# Fitting a nanobody to trans-aconitate 2-methyltransferase

The target is trans-aconitate 2-methyltransferase, and the binder is a 122-residue nanobody, numbered sequentially rather than by an antibody scheme.

Target sequence: MPTTLKAAGPPPTTVGTMDYAAIYDPDTDVDRHYTRATGRRIRRWFRPGDRVLEFGCATGLMTALFAERDVRIHALERSPEYVARAQARALPQTTVHEGSILEWTPPGRFEHVVATNIVGELDDPGAFLVHCREHLAPGGLLHLTANNPRSLHRLVAREMGLLDDLGAVSERGARYASSPLLSAEDIETLARAAGLICLHRSGVVVKPLTNGQLAELPDAVIDGLDALTRELPGHGALNLFIFAAEDAR

Starting nanobody: QVQLAESGGGLVQAGGSLRLSCAASGRIDSFNFMGWFRQAPGKERDFVAGISVSLDRTYYADSVKGRFTITRDNYKNTLYLQMDSLKPEDTAVYYCKGIKLNLDEGTVSHVWGQGTLVTVSS

Structure prediction before any mutation:
């Protein structure tokens, strides 16, 4: 998903030092903290023997956390390279499938469907949410995360004026558009239209700084920032949702 | 565990109105979701209407939109279903349901009431 930084119609030159994207470049080392925090929260809901469907497992870092529980996992990833790396983990009770999210048919219904950081990247997030609902077992839960447009670091950047200073943001409101971040309300509205009821919404890791800046902080500080989501639930780096199907199945 | 008890069912003529109540033995604001389901003879239970309590949002099945209204009273710990313009197709046993998440333990509780019969005659 390399399009996030390009959608604003940037100048012919590469993203400069004043560019919003340059300040908020992702850092794969720090990304594991978000993955770990998310995975630990989601797996608390697992019961022995539950079936888990994970959409977009990448290299299987979160999948590995799930596999520490007595559950049966089906993980889907479209990148052959990521699939190979996830399969190489040889996780217990886990099958890693290569395929497209909407074209692959899950084998049955699942007590847990997991969709982390996928919905904001899809052309038709509503169709994806219907697909998730259709594969929930009776009483099953959909666990979904998305980047939070109201994350603390984004609010800080706005107060610093960096969006206006970057030039690429001259089209402020519509510009969001380069890589639109769905608000929590947007996601809840799409889910409701898909027949899903939001049971809970929380934040994952309050992020006051960029990924590069956070990478220099001790793990204990990162853990503290995740705990702060209890006090600042609308300002985590990610929104985490728990949905149930609205029908009685 | 909180218990739910429905009341207000009965016999009504088509076009009539009825209000169902679901009294909880504890606080309903502790539920993440509360709603109404119905089961017609020989059929599966179907969703009717619900409230995501934490988000204060309501949901309705297409078949009841515009005719039914779900509300709650946190002081009386009661969920209501106002049913207007009733049709014979609305004949069913109506069930109240609550879903509660225990975030500390990572558990889900599903609580059903006993049901109340609504019969809509032509």
């Amino acid at each position: 998903m390399p399009t996030t930084l390009k959608a604003a119609g940037p100048p012919p030159t590469t993203v400069g030092t004043m560019d919003y994207a340059a300040i908020y470049d992702p850092d794969t080392d720090v990304d594991r903290h978000y993955t770990r925090a998310t995975g630990r929260r989601i797996r608390r809901w697992f019961r022995p023997g539950d079936r888990v469907l994970e959409f977009g497992c990448a290299t299987g870092l979160m999948t590995a956390l799930f596999a520490e529980r007595d559950v049966r996992i089906h993980a889907l990833e479209r990148s052959p390279e990521y699939v190979a790396r996830a399969q190489a983990r040889a996780l217990p009770q886990t099958t890693v499938h290569e395929g497209s999210i909407l074209e692959w048919t899950p084998p049955g219904r699942f007590e847990h469907v997991v969709a982390t950081n996928i919905v904001g990247e899809l052309d038709d997030p509503g169709a994806f949410l219907v697909h998730c609902r259709e594969h929930l077992a009776p009483g099953g839960l959909l666990h979904l995360t998305a980047n939070n447009p109201r994350s603390l670091h984004r609010l800080v950047a706005r107060e610093m004026g960096l969006l206006d200073d970057l030039g690429a943001v001259s089209e402020r409101g519509a510009r969001y558009a380069s890589s639109p971040l769905l608000s929590a309300e947007d996601i809840e509205t799409l889910a409701r239209a898909a027949g899903l009821i939001c049971l809970h919404r929380s934040g994952v890791v309050v992020k006051p700084l960029t990924n590069g800046q956070l990478a220099e902080l001790p793990d204990a500080v990162i853990d503290g920032l995740d705990a702060l989501t209890r006090e600042l639930p609308g300002h985590g780096a990610l929104n985490l949702f728990i949905f149930a199907a609205e029908d009685a199945r | 565990q909180v218990q739910l008890a429905e009341s207000g069912g009965g016999l009504v003529q088509a076009g009539g109105s009825l209000r169902l109540s679901c009294a909880a033995s504890g606080r309903i604001d502790s539920f993440n979701f509360m709603g109404w389901f119905r089961q017609a003879p020989g059929k599966e239970r179907d969703f009717v209407a619900g409230i995501s309590v934490s988000l204060d949002r309501t949901y309705y099945a297409d078949s009841v939109k515009g005719r039914f209204t779900i509300t709650r009273d946190n002081y009386k710990n009661t969920l209501y279903l106002q049913m207007d313009s009733l049709k014979p197709e609305d004949t069913a046993v109506y069930y109240c349901k609550g879903i509660k998440l225990n975030l500390d333990e990572g558990t889900v509780s599903h609580v059903w009431g006993q049901g109340t019969l609504v019969t809509v005659s032509s």

The target site centres on a strand running through Ile197, Cys198, Leu199 and His200. Around it lie helices carrying Trp45, Glu188 and Arg192, and loops carrying Arg47, Gly139 and Arg249.

Every structure and outcome here is computed, with no assay behind it. Each variant mutates the running best, which begins as the starting nanobody.

## CDR1 and the rim

Problem: CDR1's Asn32 hydrogen-bonds to the backbone of target Leu199, and Phe33 rests on target Ile197. Is predicted binding better or worse with p.Asn32Asp and p.Phe33Met?

Solution: Far worse, with no reliable docking. Aspartate lacks the amide's hydrogen-bond donor and methionine lacks the ring, so either could be responsible.

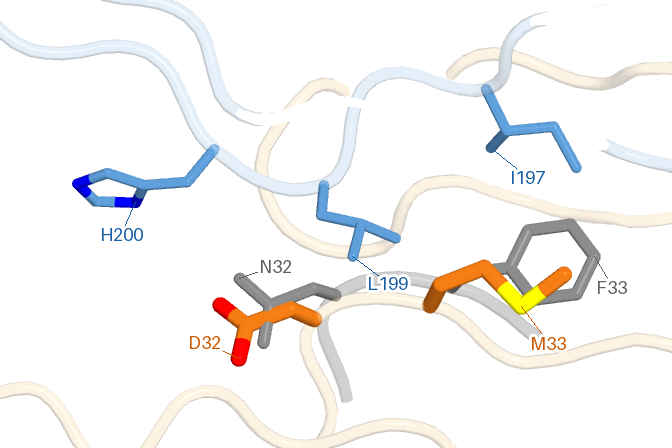
Mutations p.Asn32Asp and p.Phe33Met near target Ile197, Leu199 and His200, with old side chains gray, new ones orange and target residues blue. Each close-up shows one of several predicted models, with close polar atoms joined by dashes; some don't hold up in repeat predictions, and the text doesn't count them.

Problem: CDR2's Thr58 grazes target Arg192, while CDR3's Thr107 grazes target Trp45 and Arg47. Do p.Thr58Lys and p.Thr107Met make a tighter or looser predicted binder?

Solution: Neither. Both replacements remain at the fringe, where they probably matter little.

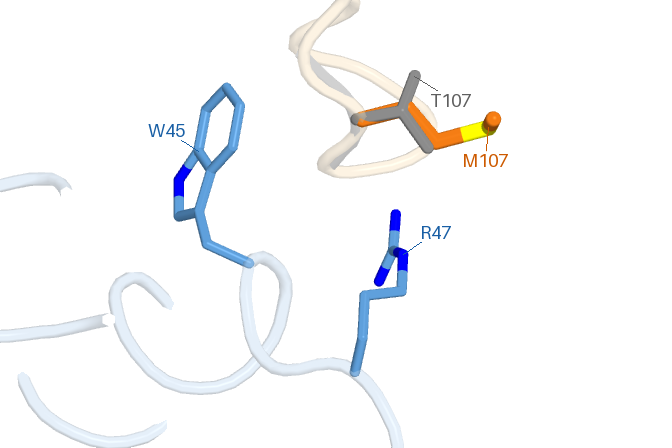
Mutation p.Thr107Met with target Trp45 and Arg47.

Problem: Does p.Thr107Ile alone, at that same glancing contact, give the target a stronger predicted partner?

Solution: No, an equivalent one. Isoleucine also just brushes target Trp45 and Arg47, and extra packing by the binder's Phe33 and Phe47 brings no clear gain.

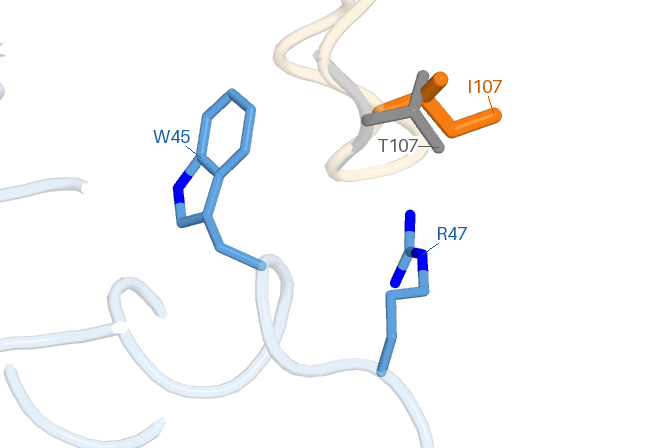
Mutation p.Thr107Ile with target Trp45 and Arg47.

## CDR3 across the strands

Problem: The binder's Ile99 sits against target Leu199. Is p.Ile99Val a good or bad idea for predicted binding?

Solution: Bad; it drops sharply. Valine still reaches Leu199, but the binder's Ser52 loses its hydrogen bond to target Cys198, and its Phe37 leaves target Ala248. The smaller side chain may shift how the nanobody sits.

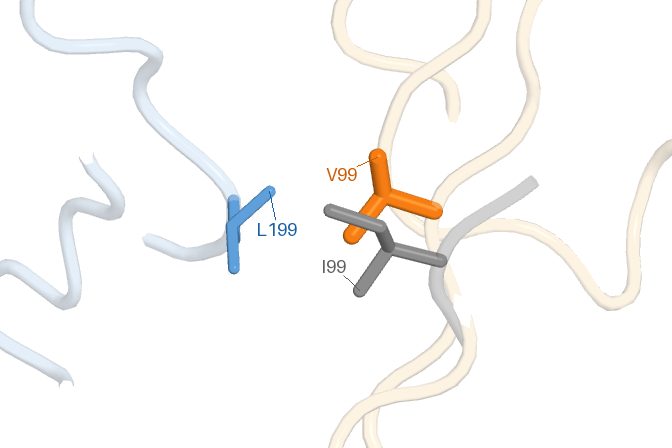
Mutation p.Ile99Val with target Leu199.

Problem: The binder's Gly106 skims target Arg44 and Trp45, and its His110 skims target Gly139. Do p.Gly106Pro and p.His110Phe reduce predicted binding?

Solution: No, it holds. Proline packs against both helix residues and gains a backbone hydrogen bond to target Arg47, while phenylalanine settles on Gly139. Contacts lost by the binder's Phe37 and Val108 may cancel these gains.

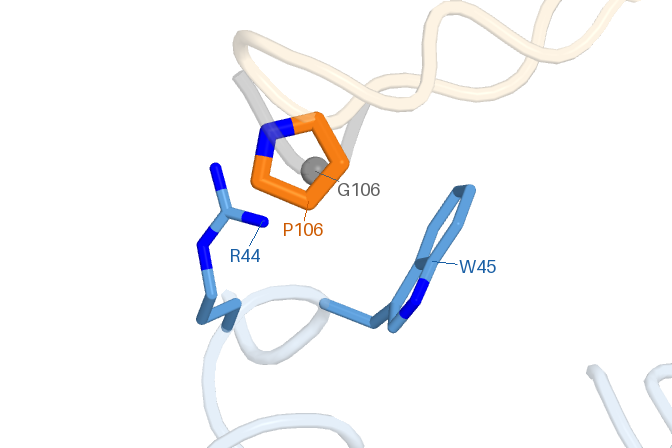
Mutation p.Gly106Pro with target Arg44 and Trp45.

Problem: The binder's Val108 leans on target Trp45. Is p.Val108Arg predicted to be better, worse or the same?

Solution: Better, and it becomes the running best. Arginine packs against target Leu141 and hydrogen-bonds to the backbone of target Gly139. Its length and donor groups probably suit this loop's carbonyls, although packing also shifts elsewhere.

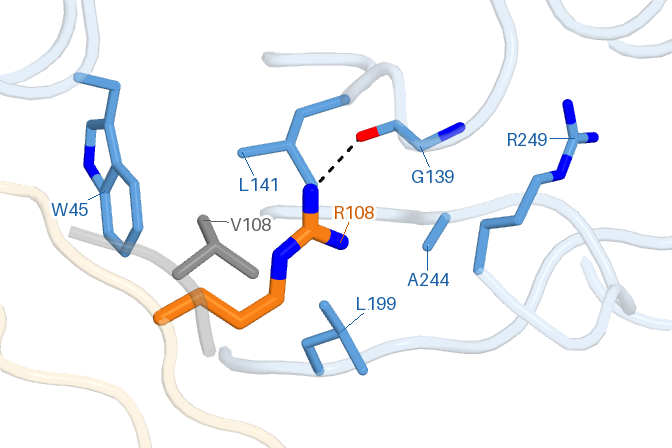
Mutation p.Val108Arg with target Trp45, Gly139, Leu141, Leu199, Ala244 and Arg249.

Problem: The binder's Leu101 lies against target Trp45 and Leu199, while its Asn102 hardly meets Trp45. Is predicted binding better or worse with p.Leu101Asn and p.Asn102His?

Solution: Much worse, with no trustworthy pose. A polar amide on that greasy patch is the likely problem, but the mutations are not tested separately.

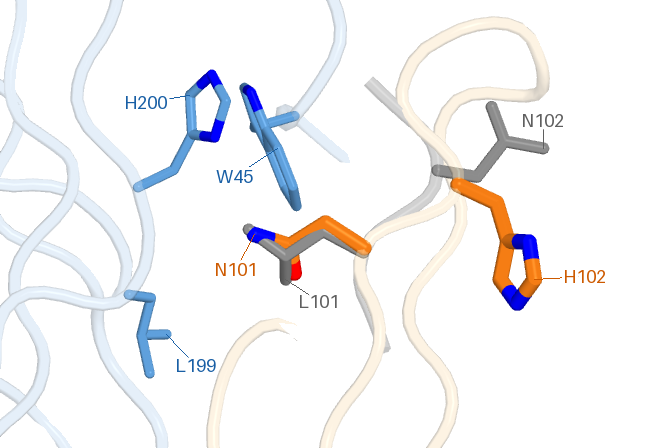
Mutations p.Leu101Asn and p.Asn102His, laid onto the earlier design's pose, with target Trp45, Leu199 and His200.

## CDR2 and the flanks of CDR3

Problem: CDR2's Tyr59 packs against target Arg192 and Ile197 and hydrogen-bonds to the backbone of target Cys198. CDR3's Gly106 now makes a backbone hydrogen bond to target Arg47. Are p.Tyr59Met and p.Gly106Trp predicted to tighten or loosen binding?

Solution: They loosen it greatly. Methionine keeps the packing and tryptophan lies against target Arg44 and Trp45, but both hydrogen bonds disappear. The missing hydroxyl, the added bulk or both may be at fault.

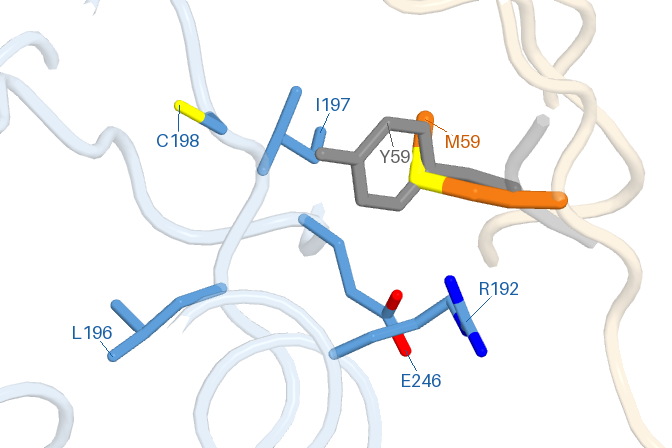
Mutation p.Tyr59Met with target Arg192, Leu196, Ile197, Cys198 and Glu246.

Problem: The binder's Thr58 now has a backbone hydrogen bond to target Arg192. Does p.Thr58Leu make a stronger predicted partner?

Solution: No, a comparable one. Leucine only brushes Arg192, suggesting that the bond contributes little.

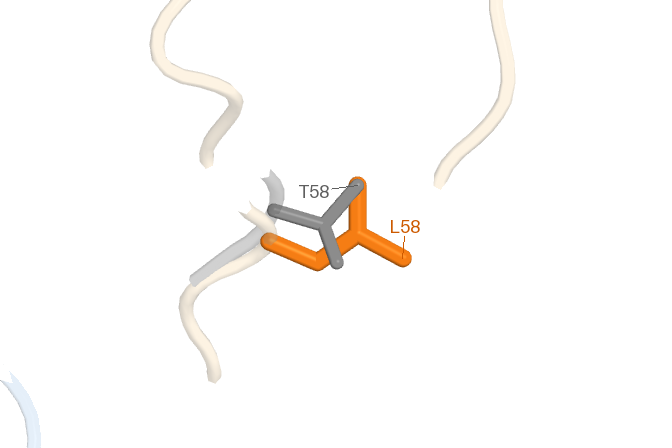
Mutation p.Thr58Leu, with no target residue close enough to draw.

Problem: The binder's Lys100 has no lasting target contact, and its His110 grazes target Arg249. Are p.Lys100Arg and p.His110Asp a good or bad idea for predicted affinity?

Solution: Good; it rises, and this pair joins Arg108 in the running best. Neither new residue touches the target consistently, so their contacts do not explain the gain. Elsewhere, the binder's Asn32 and Ile99 regain packing on target Leu199 and its Leu101 reaches target Ile242, perhaps because CDR3 settles differently.

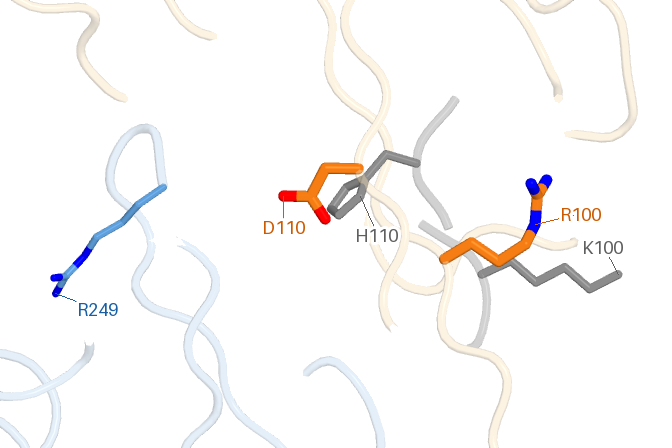
Mutations p.Lys100Arg and p.His110Asp with target Arg249.

## The target's loops and the Arg192 edge

Problem: The binder's Arg108 now hydrogen-bonds to the backbones of target Gly139, Gly140 and Arg249. Does p.Arg108Thr reduce predicted binding?

Solution: Yes, severely, and no dependable pose remains. Threonine is presumably too short to bridge the two loops.

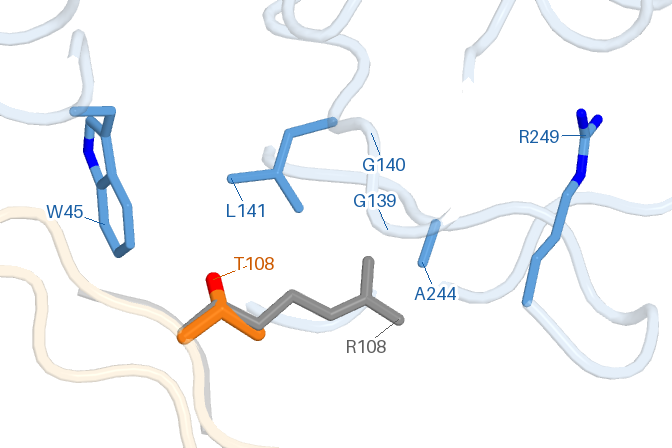
Mutation p.Arg108Thr, laid onto the earlier design's pose, with target Trp45, Gly139, Gly140, Leu141, Ala244 and Arg249.

Problem: The binder's Thr58 is back to skimming target Arg192. Is p.Thr58Ile predicted to be better, worse or the same?

Solution: The same. Isoleucine makes no persistent contact, fitting the indifference seen with lysine and leucine.

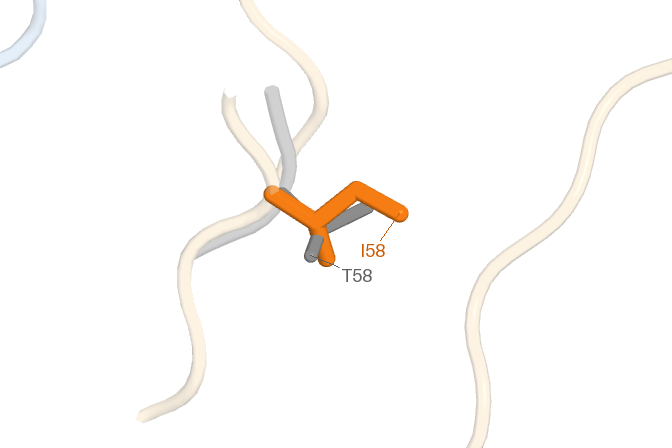
Mutation p.Thr58Ile, with no target residue near enough to show.

Problem: The binder's Lys97 hydrogen-bonds to the backbone of target Arg249, as Arg108 does alongside its glycine contacts. Is predicted binding better or worse with p.Lys97Ser and p.Arg108Lys?

Solution: Far worse, and the placement becomes uncertain. Serine has less reach, while lysine keeps arginine's charge without its broad fan of donors. Either could undo the hold on these loops.

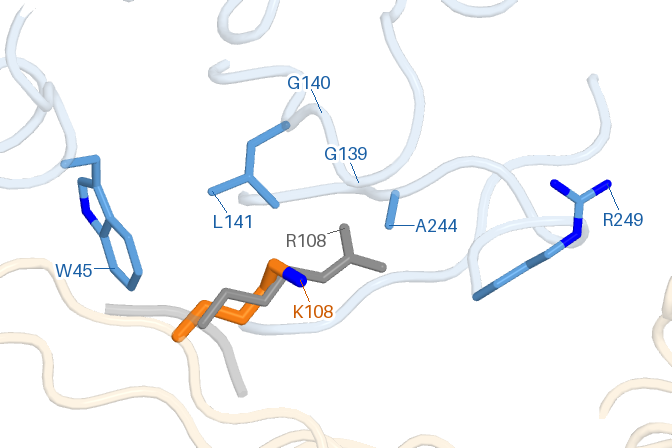
Mutation p.Arg108Lys with target Trp45, Gly139, Gly140, Leu141, Ala244 and Arg249.

Problem: The binder's Glu105 makes a backbone hydrogen bond to target Arg47. Is p.Glu105Trp a tighter or looser predicted binder?

Solution: Much looser. The bond survives, so the contacts offer no explanation. Losing a negative charge near the target's arginines is one possibility.

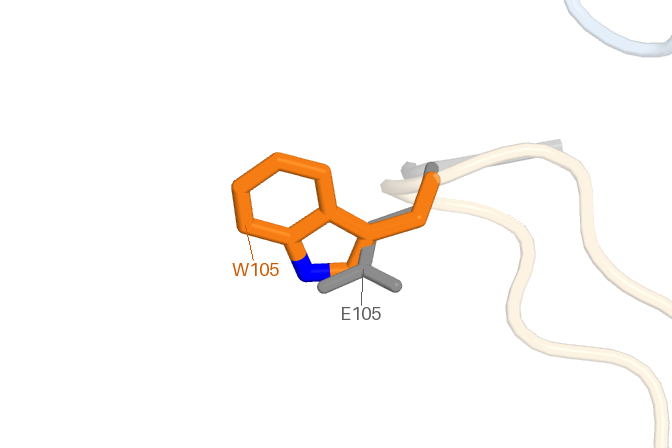
Mutation p.Glu105Trp, with no target residue close enough to draw.

Problem: The binder's Arg100 has no regular target contact, while its Arg108 ties into both loops. Do p.Arg100Lys and p.Arg108Ala make a stronger predicted partner?

Solution: No, a far weaker one. Lysine also lacks steady contact, and alanine merely grazes target Trp45. Given the threonine result, the lost loop hydrogen bonds are the likelier cause.

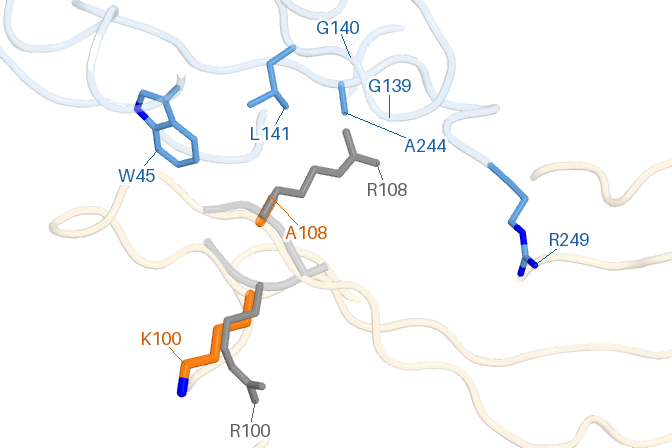
Mutations p.Arg100Lys and p.Arg108Ala with target Trp45, Gly139, Gly140, Leu141, Ala244 and Arg249.

## The whole interface

The overall best carries p.Lys100Arg, p.Val108Arg and p.His110Asp. It is predicted to bind far better than the starting nanobody, with a confidently modelled interface.

Final nanobody: QVQLAESGGGLVQAGGSLRLSCAASGRIDSFNFMGWFRQAPGKERDFVAGISVSLDRTYYADSVKGRFTITRDNYKNTLYLQMDSLKPEDTAVYYCKGIRLNLDEGTRSDVWGQGTLVTVSS

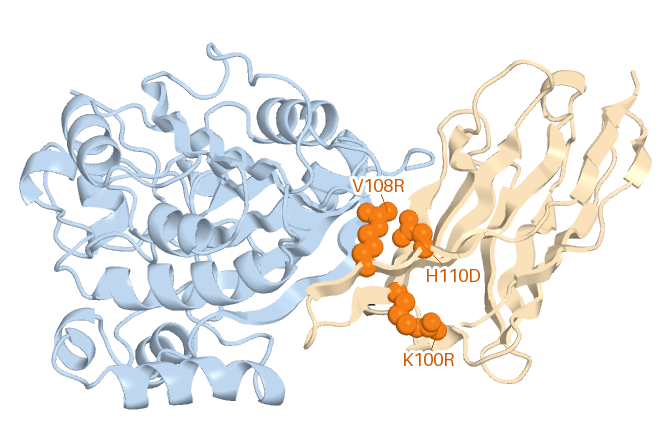
The final complex, with the target pale blue, the binder pale orange and side chains that differ from the start as orange spheres.

The predictions favor hydrophobic cover for target Trp45, Ile197 and Leu199, supplied by the binder's Phe33, Ile99, Leu101 and Leu103. Around it they favor hydrogen bonds to the target's backbone: from Asn32 and Tyr59 to the central strand, and from Lys97 and Arg108 to the loops.

Single mutations give the clearest support for arginine at 108, isoleucine at 99 and glutamate at 105. Evidence for binder positions 32, 33, 59, 97 and 101 comes only from paired mutations, as does the benefit of Arg100 with Asp110. Positions 58 and 107 tolerate every replacement tried, without gain.

The predictions argue against shortening side chains at 99 or 108 and against tryptophan at 105. More tentatively, they discourage a polar residue at 101 and the loss of hydrogen-bond donors facing the target's backbone.